Designing an antibody against the glutaredoxin-like protein NrdH

A methionine on a loop of the target sits where the antibody's two chains meet, and both of them touch it. The target is the glutaredoxin-like protein NrdH from Eubacteriales, and the binder is an antibody Fv. All structures and binding outcomes here come from computation, and none has been measured.

Target sequence: MEKVIVYTSNSCTYCTAVKNYLKQNDVEFEERNVSKPEYRKELINLGFMSVPVLKIGDEVIKGFDINAINNSLGL

Starting design: VH: EVQLQQSGAELVKPGSSVKISCKTSGDTFTDYFMNWVKQSHGKSLEWIGNIDPEDGETRYNQKFKGKATLTVDKSSSTAYIQLNSLTSEDSAVYYCARMPLIDAPNSTQAMDYWGQGTTLTVSS VL: DIVMTQSPASLSASVGDTVTITCRASEFIQFRLTWYQQKQGGSPQLLVYAASNLGDAVPSRFSGSGSGTQFSLKINRLQPEDFGTYYCQHTFELPLAFGGGTKLEIK

The predicted pose of the binder on its target:
Amino acid sequence: MEKVIVYTSNSCTYCTAVKNYLKQNDVEFEERNVSKPEYRKELINLGFMSVPVLKIGDEVIKGFDINAINNSLGL
Amino acid sequence: EVQLQQSGAELVKPGSSVKISCKTSGDTFTDYFMNWVKQSHGKSLEWIGNIDPEDGETRYNQKFKGKATLTVDKSSSTAYIQLNSLTSEDSAVYYCARMPLIDAPNSTQAMDYWGQGTTLTVSS
Amino acid sequence: DIVMTQSPASLSASVGDTVTITCRASEFIQFRLTWYQQKQGGSPQLLVYAASNLGDAVPSRFSGSGSGTQFSLKINRLQPEDFGTYYCQHTFELPLAFGGGTKLEIK
Repeated sequence: MEKVIVYTSNSCTYCTAVKNYLKQNDVEFEERNVSKPEYRKELINLGFMSVPVLKIGDEVIKGFDINAINNSLGL
Repeated sequence: EVQLQQSGAELVKPGSSVKISCKTSGDTFTDYFMNWVKQSHGKSLEWIGNIDPEDGETRYNQKFKGKATLTVDKSSSTAYIQLNSLTSEDSAVYYCARMPLIDAPNSTQAMDYWGQGTTLTVSS
Repeated sequence: DIVMTQSPASLSASVGDTVTITCRASEFIQFRLTWYQQKQGGSPQLLVYAASNLGDAVPSRFSGSGSGTQFSLKINRLQPEDFGTYYCQHTFELPLAFGGGTKLEIK
């Protein structure tokens, strides 16, 4: 299974929804909360001003896009 | 009271450069991205780019790469835009507008305060 | 790049009317849609953020709605001070982009 990174923030309903979806499907992931400046820079360098964003291997998925997540993970 | 105060109107010749300033008062300069926006003909708004005032990292709309250079001076809480190789198509009102960092508590993720605008006229 | 399509380009209405302005994003932007008001001679001012939250001191006769790609701004009981131009903007990804604006003229 590809490495899964989820960029989040503290007050993010869709971030919680993404994390719950991954947990329900037994997908391990690393959470990178953008309250830390280094993770904020990573997010912006990927081209985003919003969370959630997932990085699955080399693929970047913006927002809680279930179809894109399923396709990337083979769910 | 938060204020973004821009430098005054500019009348310049084609081919020259101009530098517009935007000074922040009433809040912490480094807690906000500074965005620059072009308004042509009193209607369309175009995002030029932004700058993180903490480390000076910039992001540009590809349309404005090479045209615009964004900088900051943290010690004076001032952001700058330099516009190069000016033509009549660069005549517009230029705004600075701040946007909260993504992780700020209760972040609007919107341009919550704008400068008064700087009119640039490029004449032949 | 995400394109914001705003309609109508202009409208005229009377004091007391209810008007609705729409904004469509070419791609999914979740709820990252902002409305600005620009009165003649002034700068844009924050009106609605995150699709539906009113900015500071914004009257409750303004309301925003929508998510995904389709968004609306509604103004109830239109007042003379509501005259001006309204812009939508997404802040989901770079580059940021504005709609073309809607000029609201009072009859």

Numbering runs sequentially along each chain, not by an antibody scheme. Binder residues are marked heavy or light, and all others belong to the target.

At the start, the heavy chain faces M49 and a target helix bearing R40, K41, I44 and N45. The light chain lies along the loop from G47 to V51 and reaches Y14 and K62. Each candidate adds one mutation to the incumbent, the best design so far, and is compared with it.

Heavy N106, in CDR-H3, has no steady contact with the target. Is heavy N106→F worth trying?

Prediction: Probably not; binding is expected to fall. The candidate cannot be placed on the target with confidence, so no contacts are available to explain the loss. The starting design remains the incumbent.

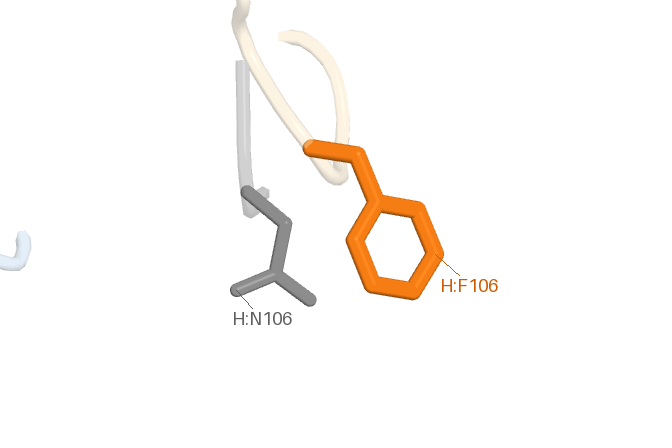
Heavy N106→F, with the old side chain gray and the new one orange; target residues, blue in close-ups, are too distant to appear here. In every panel, a dashed line is a polar contact in that particular model; only those that persist from model to model count as bonds in the text.

Heavy N50, in CDR-H2, just grazes target M49. Does heavy N50→K bind more tightly or more loosely than the incumbent?

Prediction: Neither; it is modelled to bind about as well. The lysine rests against M49, while the backbone of light F92 loses a hydrogen bond to target S50. These changes may offset each other, and the mutation is not kept.

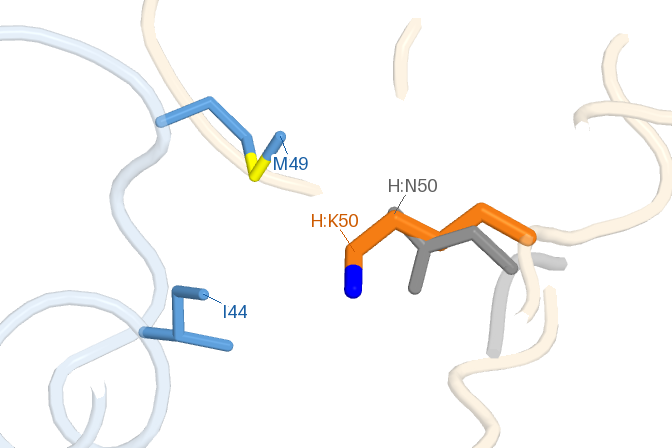
Heavy N50→K beside target I44 and M49.

Light F31, in CDR-L1, lies against target Y14. Does light F31→H leave binding unchanged?

Prediction: Yes, computed binding is about the same. Histidine also meets Y14, suggesting that a smaller, more polar ring can do this job. The incumbent stays.

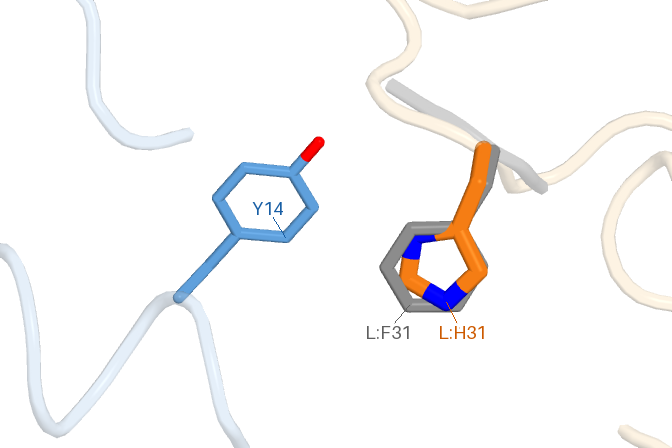
Light F31→H beside target Y14.

Light E93, in CDR-L3, touches target F48 and forms a salt bridge with K62. Is light E93→N worth synthesizing for tighter binding?

Prediction: No, it is expected to bind worse. No reliable bound arrangement emerges, so the cause is uncertain, although the shorter, neutral asparagine may struggle to reach K62. The glutamate is retained.

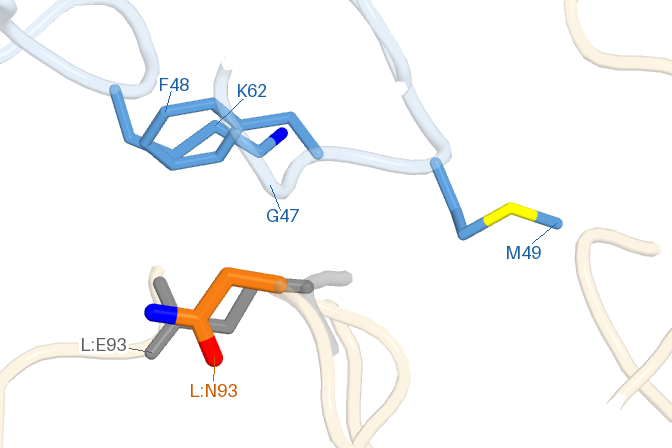
Light E93→N with target G47, F48, M49 and K62.

Heavy D52, in CDR-H2, makes no lasting contact with the target. Is heavy D52→E worth a try?

Prediction: Probably, yes. A large gain in binding is predicted. The glutamate forms a salt bridge with R40 on the target helix, likely because its extra methylene carries the negative charge within reach. The gain comes despite the loss of the backbone hydrogen bond from light F92 to target S50. This candidate becomes the incumbent.

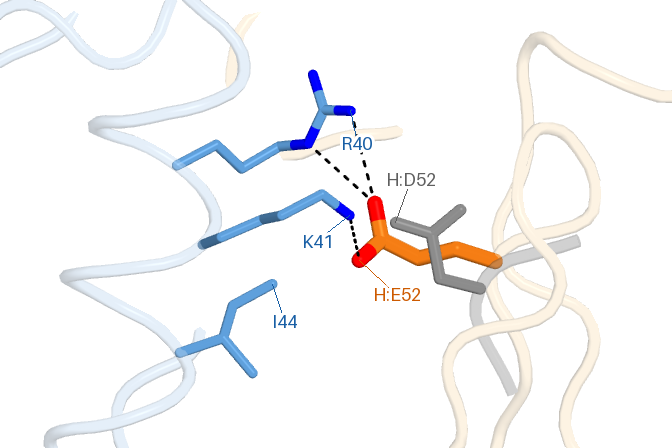
Heavy D52→E with target R40, K41 and I44.

With heavy E52 in place, heavy N106 still has no steady partner on the target. Does heavy N106→F tighten or loosen binding in this setting?

Prediction: Modelled binding is looser. The phenylalanine finds no partner either. Elsewhere, heavy I102 picks up target L43 and light L94 loses its packing against G47. These contacts do not clearly explain the decline, though the mutation may alter the shape of CDR-H3. It is dropped.

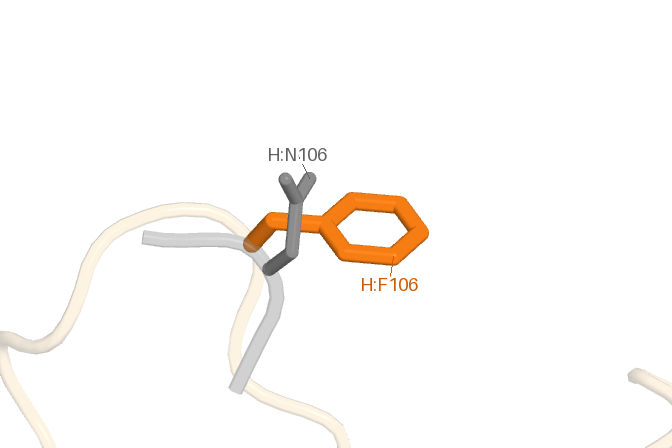
Heavy N106→F, with no target residue near enough to draw.

Heavy R59, in CDR-H2, leans on target I44 and hydrogen-bonds to N45. Does heavy R59→M leave binding as it is?

Prediction: No, predicted binding goes down. Methionine keeps the I44 contact but not the hydrogen bond. That loss need not be the cause, since a long nonpolar side chain may itself be a poor neighbour for polar N45. The arginine stays.

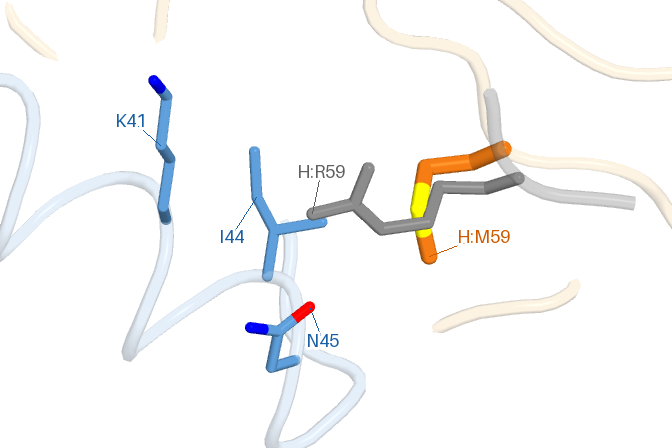
Heavy R59→M with target K41, I44 and N45.

Light L94, in CDR-L3, sits against target G47 and M49, and its backbone hydrogen-bonds to that of G47. Is light L94→I worth making to improve binding?

Prediction: Probably not; computed binding looks unchanged. Isoleucine gives up the packing against G47 but preserves the backbone bond and the M49 contact, so it appears to be an adequate substitute of the same size. It is not carried forward.

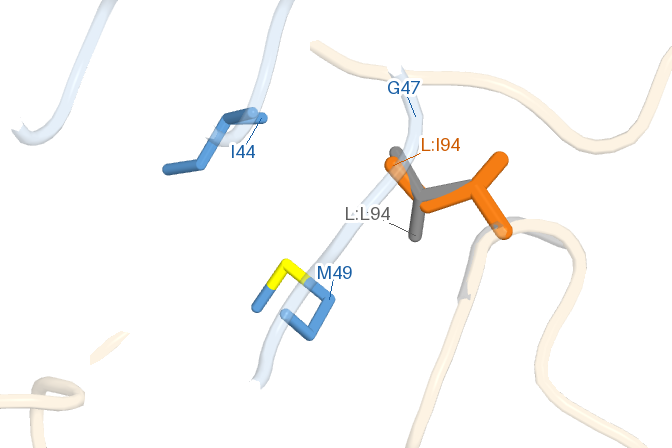
Light L94→I with target I44, G47 and M49.

Heavy F33, in CDR-H1, covers target I44 and M49. Is heavy F33→L worthwhile?

Prediction: Probably not; binding is predicted to fall. Leucine loses I44 and only brushes M49. Hydrogen bonds to target S50 also shift, with light R32 and the light T91 backbone losing theirs and the light F92 backbone regaining its own. The broad ring likely spans this hydrophobic patch better than leucine can, and it is retained.

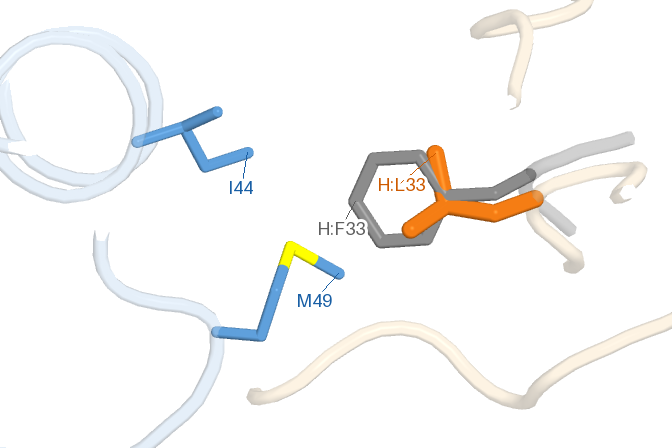
Heavy F33→L beside target I44 and M49.

Heavy Q109, in CDR-H3, makes only glancing contact with target S50 in the incumbent. Does heavy Q109→Y bind more tightly or more loosely?

Prediction: It is expected to bind more tightly. The tyrosine settles against S50, and its ring may fill space that the flexible glutamine leaves open. Heavy I102 also gains contact with target L43, and light F28 with K62. Light T91 loses its backbone bond to S50, and light L94 its packing against G47. The new incumbent carries both heavy E52 and heavy Y109.

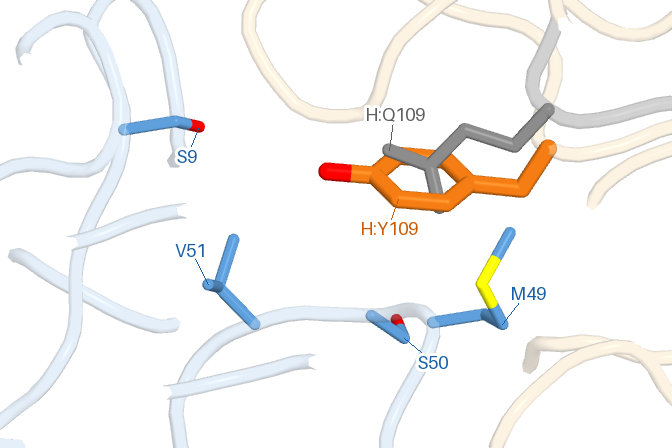
Heavy Q109→Y with target S9, M49, S50 and V51.

Light Q30, in CDR-L1, touches target Y14 and hydrogen-bonds to the backbone of F64. Is binding unaffected by light Q30→Y?

Prediction: No, computed binding drops. Tyrosine meets target G63 in place of those partners, and light F28 loses contact with K62. The slim glutamine amide seems better suited to reaching the target backbone, and the incumbent stands.

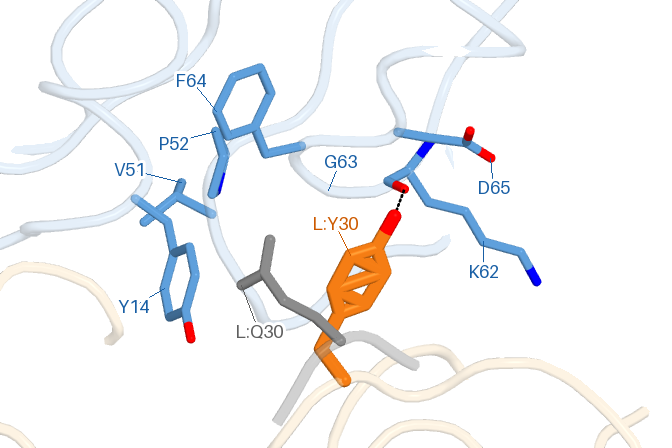
Light Q30→Y with target residues including Y14, K62, G63 and F64.

Light L94 now touches target M49 and keeps its backbone bond to G47. Is light L94→F worth synthesizing if the goal is tighter binding?

Prediction: No, it is predicted to bind far worse. Phenylalanine holds both interactions and adds packing against G47, while heavy Y109 gains M49 and light T91 regains its bond to S50. However, heavy I102 loses target V34 and V51, and heavy D103 loses S35. The bulky ring may shift the binder enough to unseat part of CDR-H3, outweighing the local gains. The mutation is discarded.

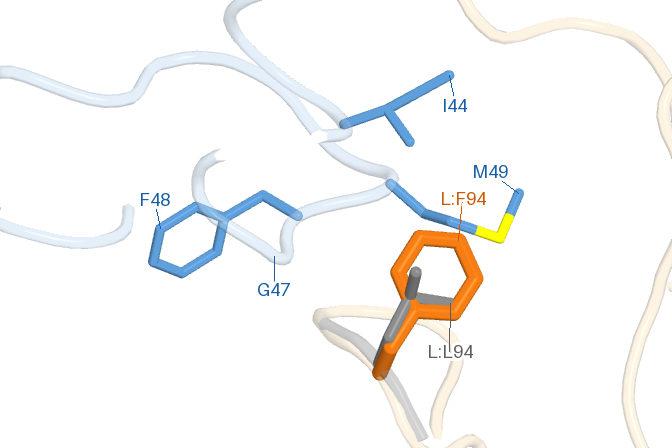
Light L94→F with target I44, G47, F48 and M49.

Light E93 still lies against target F48 and pairs its charge with K62. Is light E93→Q worth it?

Prediction: Not for binding; no change is expected. Glutamine keeps the F48 contact and hydrogen-bonds to K62, which also gains a bond to the light F28 backbone. Set beside the asparagine result, this suggests that reach and polarity matter more here than charge. The incumbent stays.

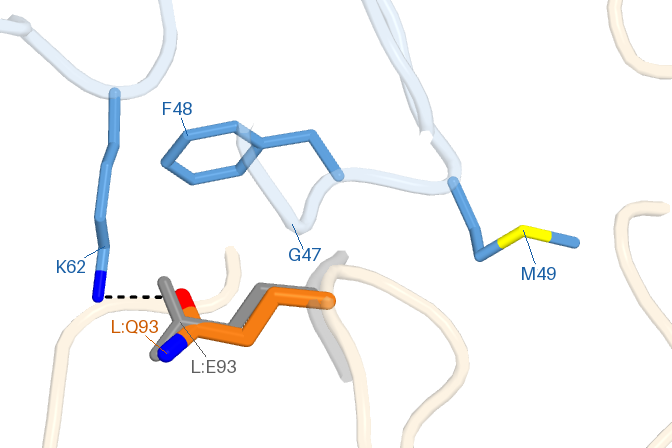
Light E93→Q with target G47, F48, M49 and K62.

Light L94 continues to meet target M49 and the G47 backbone. With heavy Y109 present, does light L94→I make binding tighter or looser?

Prediction: Neither; modelled binding is about the same. Both interactions survive, and light L96 comes into contact with M49. The position again appears to accept either aliphatic shape, and leucine is retained.

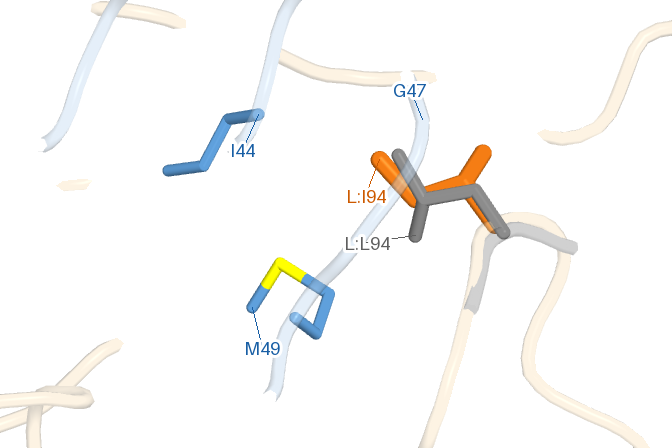
Light L94→I beside target I44, G47 and M49.

Light Q30 bridges target Y14 and the F64 backbone. Does light Q30→I leave binding unchanged?

Prediction: No, binding is expected to weaken. Isoleucine still touches Y14, but its side chain cannot hydrogen-bond to F64, and light F28 parts from K62. Tyrosine incurs these same losses, which suggests that the glutamine's bond helps hold CDR-L1 in place. The mutation is not kept.

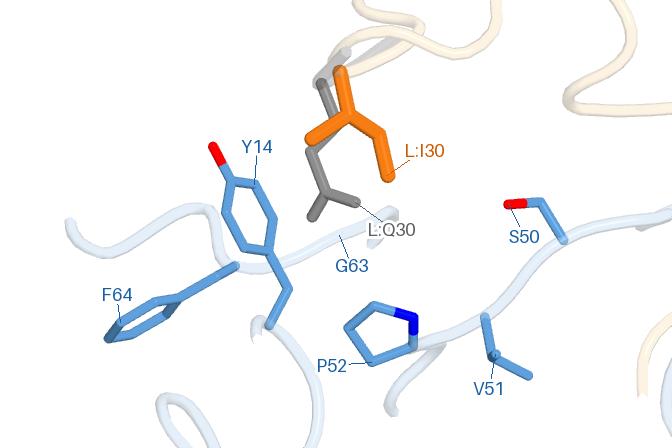
Light Q30→I with target residues including Y14, G63 and F64.

Light F92, in CDR-L3, nestles among target F48, S50, K62 and G63, with its backbone bonded to that of M49. Is light F92→R worth making for a tighter complex?

Prediction: No, computed binding is far weaker. Arginine keeps the backbone bond and the K62 contact, and it adds hydrogen bonds to S50 and to the backbone at S50 and P52. Packing against F48, S50 and G63 disappears, and light Q30 loses Y14. The new bonds probably cannot repay the cost of removing the ring and partly burying a charge. Phenylalanine stays.

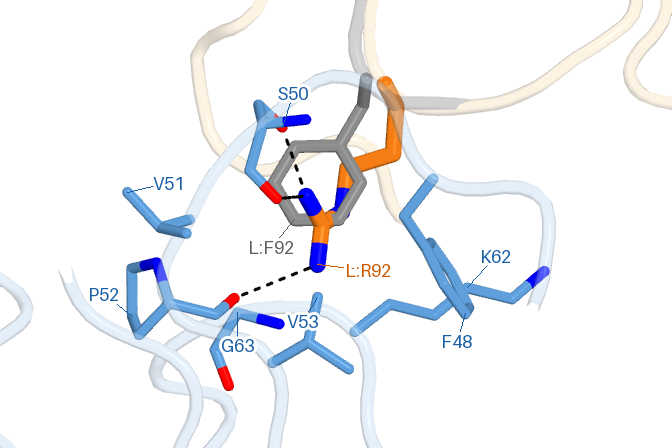
Light F92→R with target residues including F48, S50, P52, K62 and G63.

Heavy R59 still touches target I44 and hydrogen-bonds to N45. Is heavy R59→S worth trying?

Prediction: Not for binding; no change is predicted. Serine only skims I44 and makes no bond to N45, while light L94 regains its packing against G47. The N45 bond therefore seems dispensable. Methionine's poorer result may reflect a preference for polar residues here, though the contacts do not settle this. The incumbent stands.

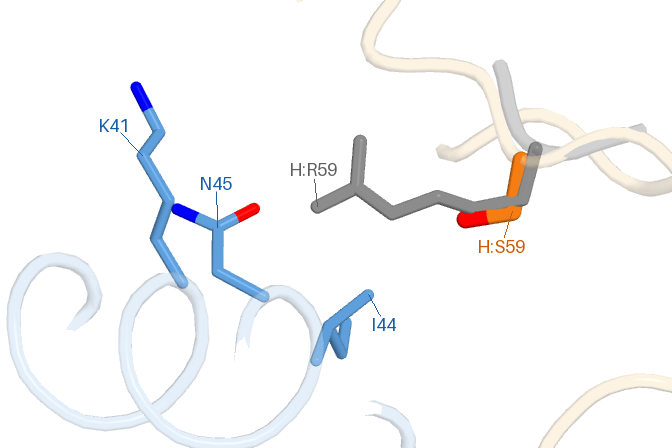
Heavy R59→S with target K41, I44 and N45.

Light E93 holds its contact with target F48 and its salt bridge with K62. Does light E93→Y bind more tightly or more loosely than the incumbent?

Prediction: It is modelled to bind more loosely. Tyrosine lies against G47 and F48 and hydrogen-bonds to the L46 backbone, but no longer engages K62. Since glutamate and glutamine both reach that lysine, losing it is a plausible cause. The mutation is dropped.

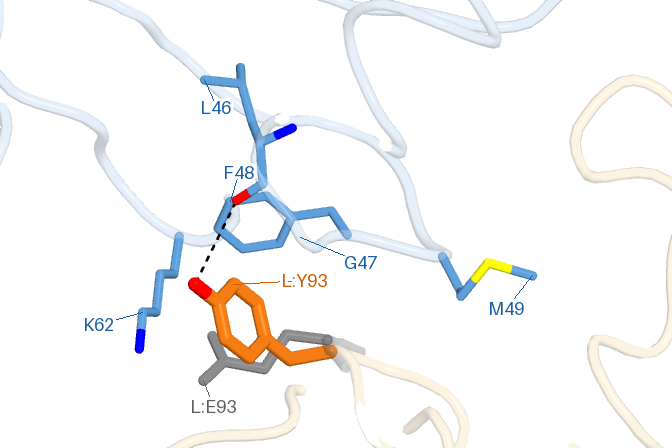
Light E93→Y with target L46, G47, F48, M49 and K62.

The best design overall carries heavy D52→E and heavy Q109→Y. It is predicted to bind far better than the starting design, with moderate confidence in the modelled interface.

Final design: VH: EVQLQQSGAELVKPGSSVKISCKTSGDTFTDYFMNWVKQSHGKSLEWIGNIEPEDGETRYNQKFKGKATLTVDKSSSTAYIQLNSLTSEDSAVYYCARMPLIDAPNSTYAMDYWGQGTTLTVSS VL: DIVMTQSPASLSASVGDTVTITCRASEFIQFRLTWYQQKQGGSPQLLVYAASNLGDAVPSRFSGSGSGTQFSLKINRLQPEDFGTYYCQHTFELPLAFGGGTKLEIK

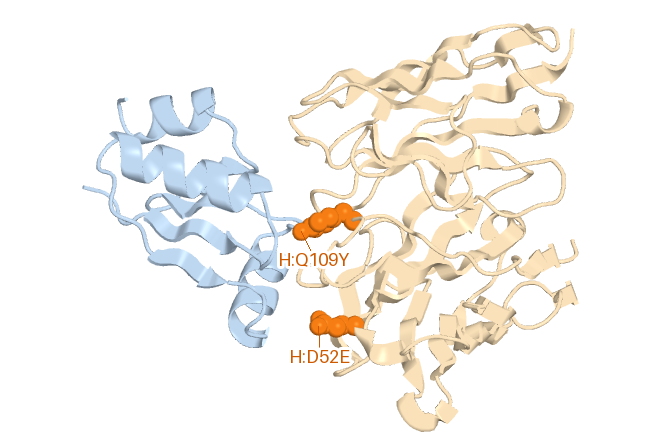
The final complex, with the target pale blue, the binder pale orange, and the side chains from heavy D52→E and heavy Q109→Y as orange spheres.

The predictions favor acidic side chains facing the target's basic helix. Heavy position 52 does best with the reach of glutamate, joining heavy D103 at R40, while heavy D55 and heavy E57 pair with K41. Nearby, heavy F33 and heavy I102 cover the hydrophobic patch at I44 and M49. Of these heavy positions, only 52 and 33 are tested by mutation, so the other roles rest on modelled contacts alone.

Around the M49 loop, the predictions favor aromatic rings at heavy 33, heavy 109 and light 92, but a medium aliphatic residue at light 94. They also favor glutamine at light 30 for the F64 backbone, and glutamate or glutamine at light 93 for K62. Light 31 accepts phenylalanine or histidine, and heavy 59 accepts arginine or serine.

The largest predicted losses come from arginine at light 92 and phenylalanine at light 94, even though both make new contacts. The predictions also discourage shrinking heavy 33 to leucine, giving up the polar links at light 30 and light 93, and placing methionine at heavy 59 or phenylalanine at heavy 106.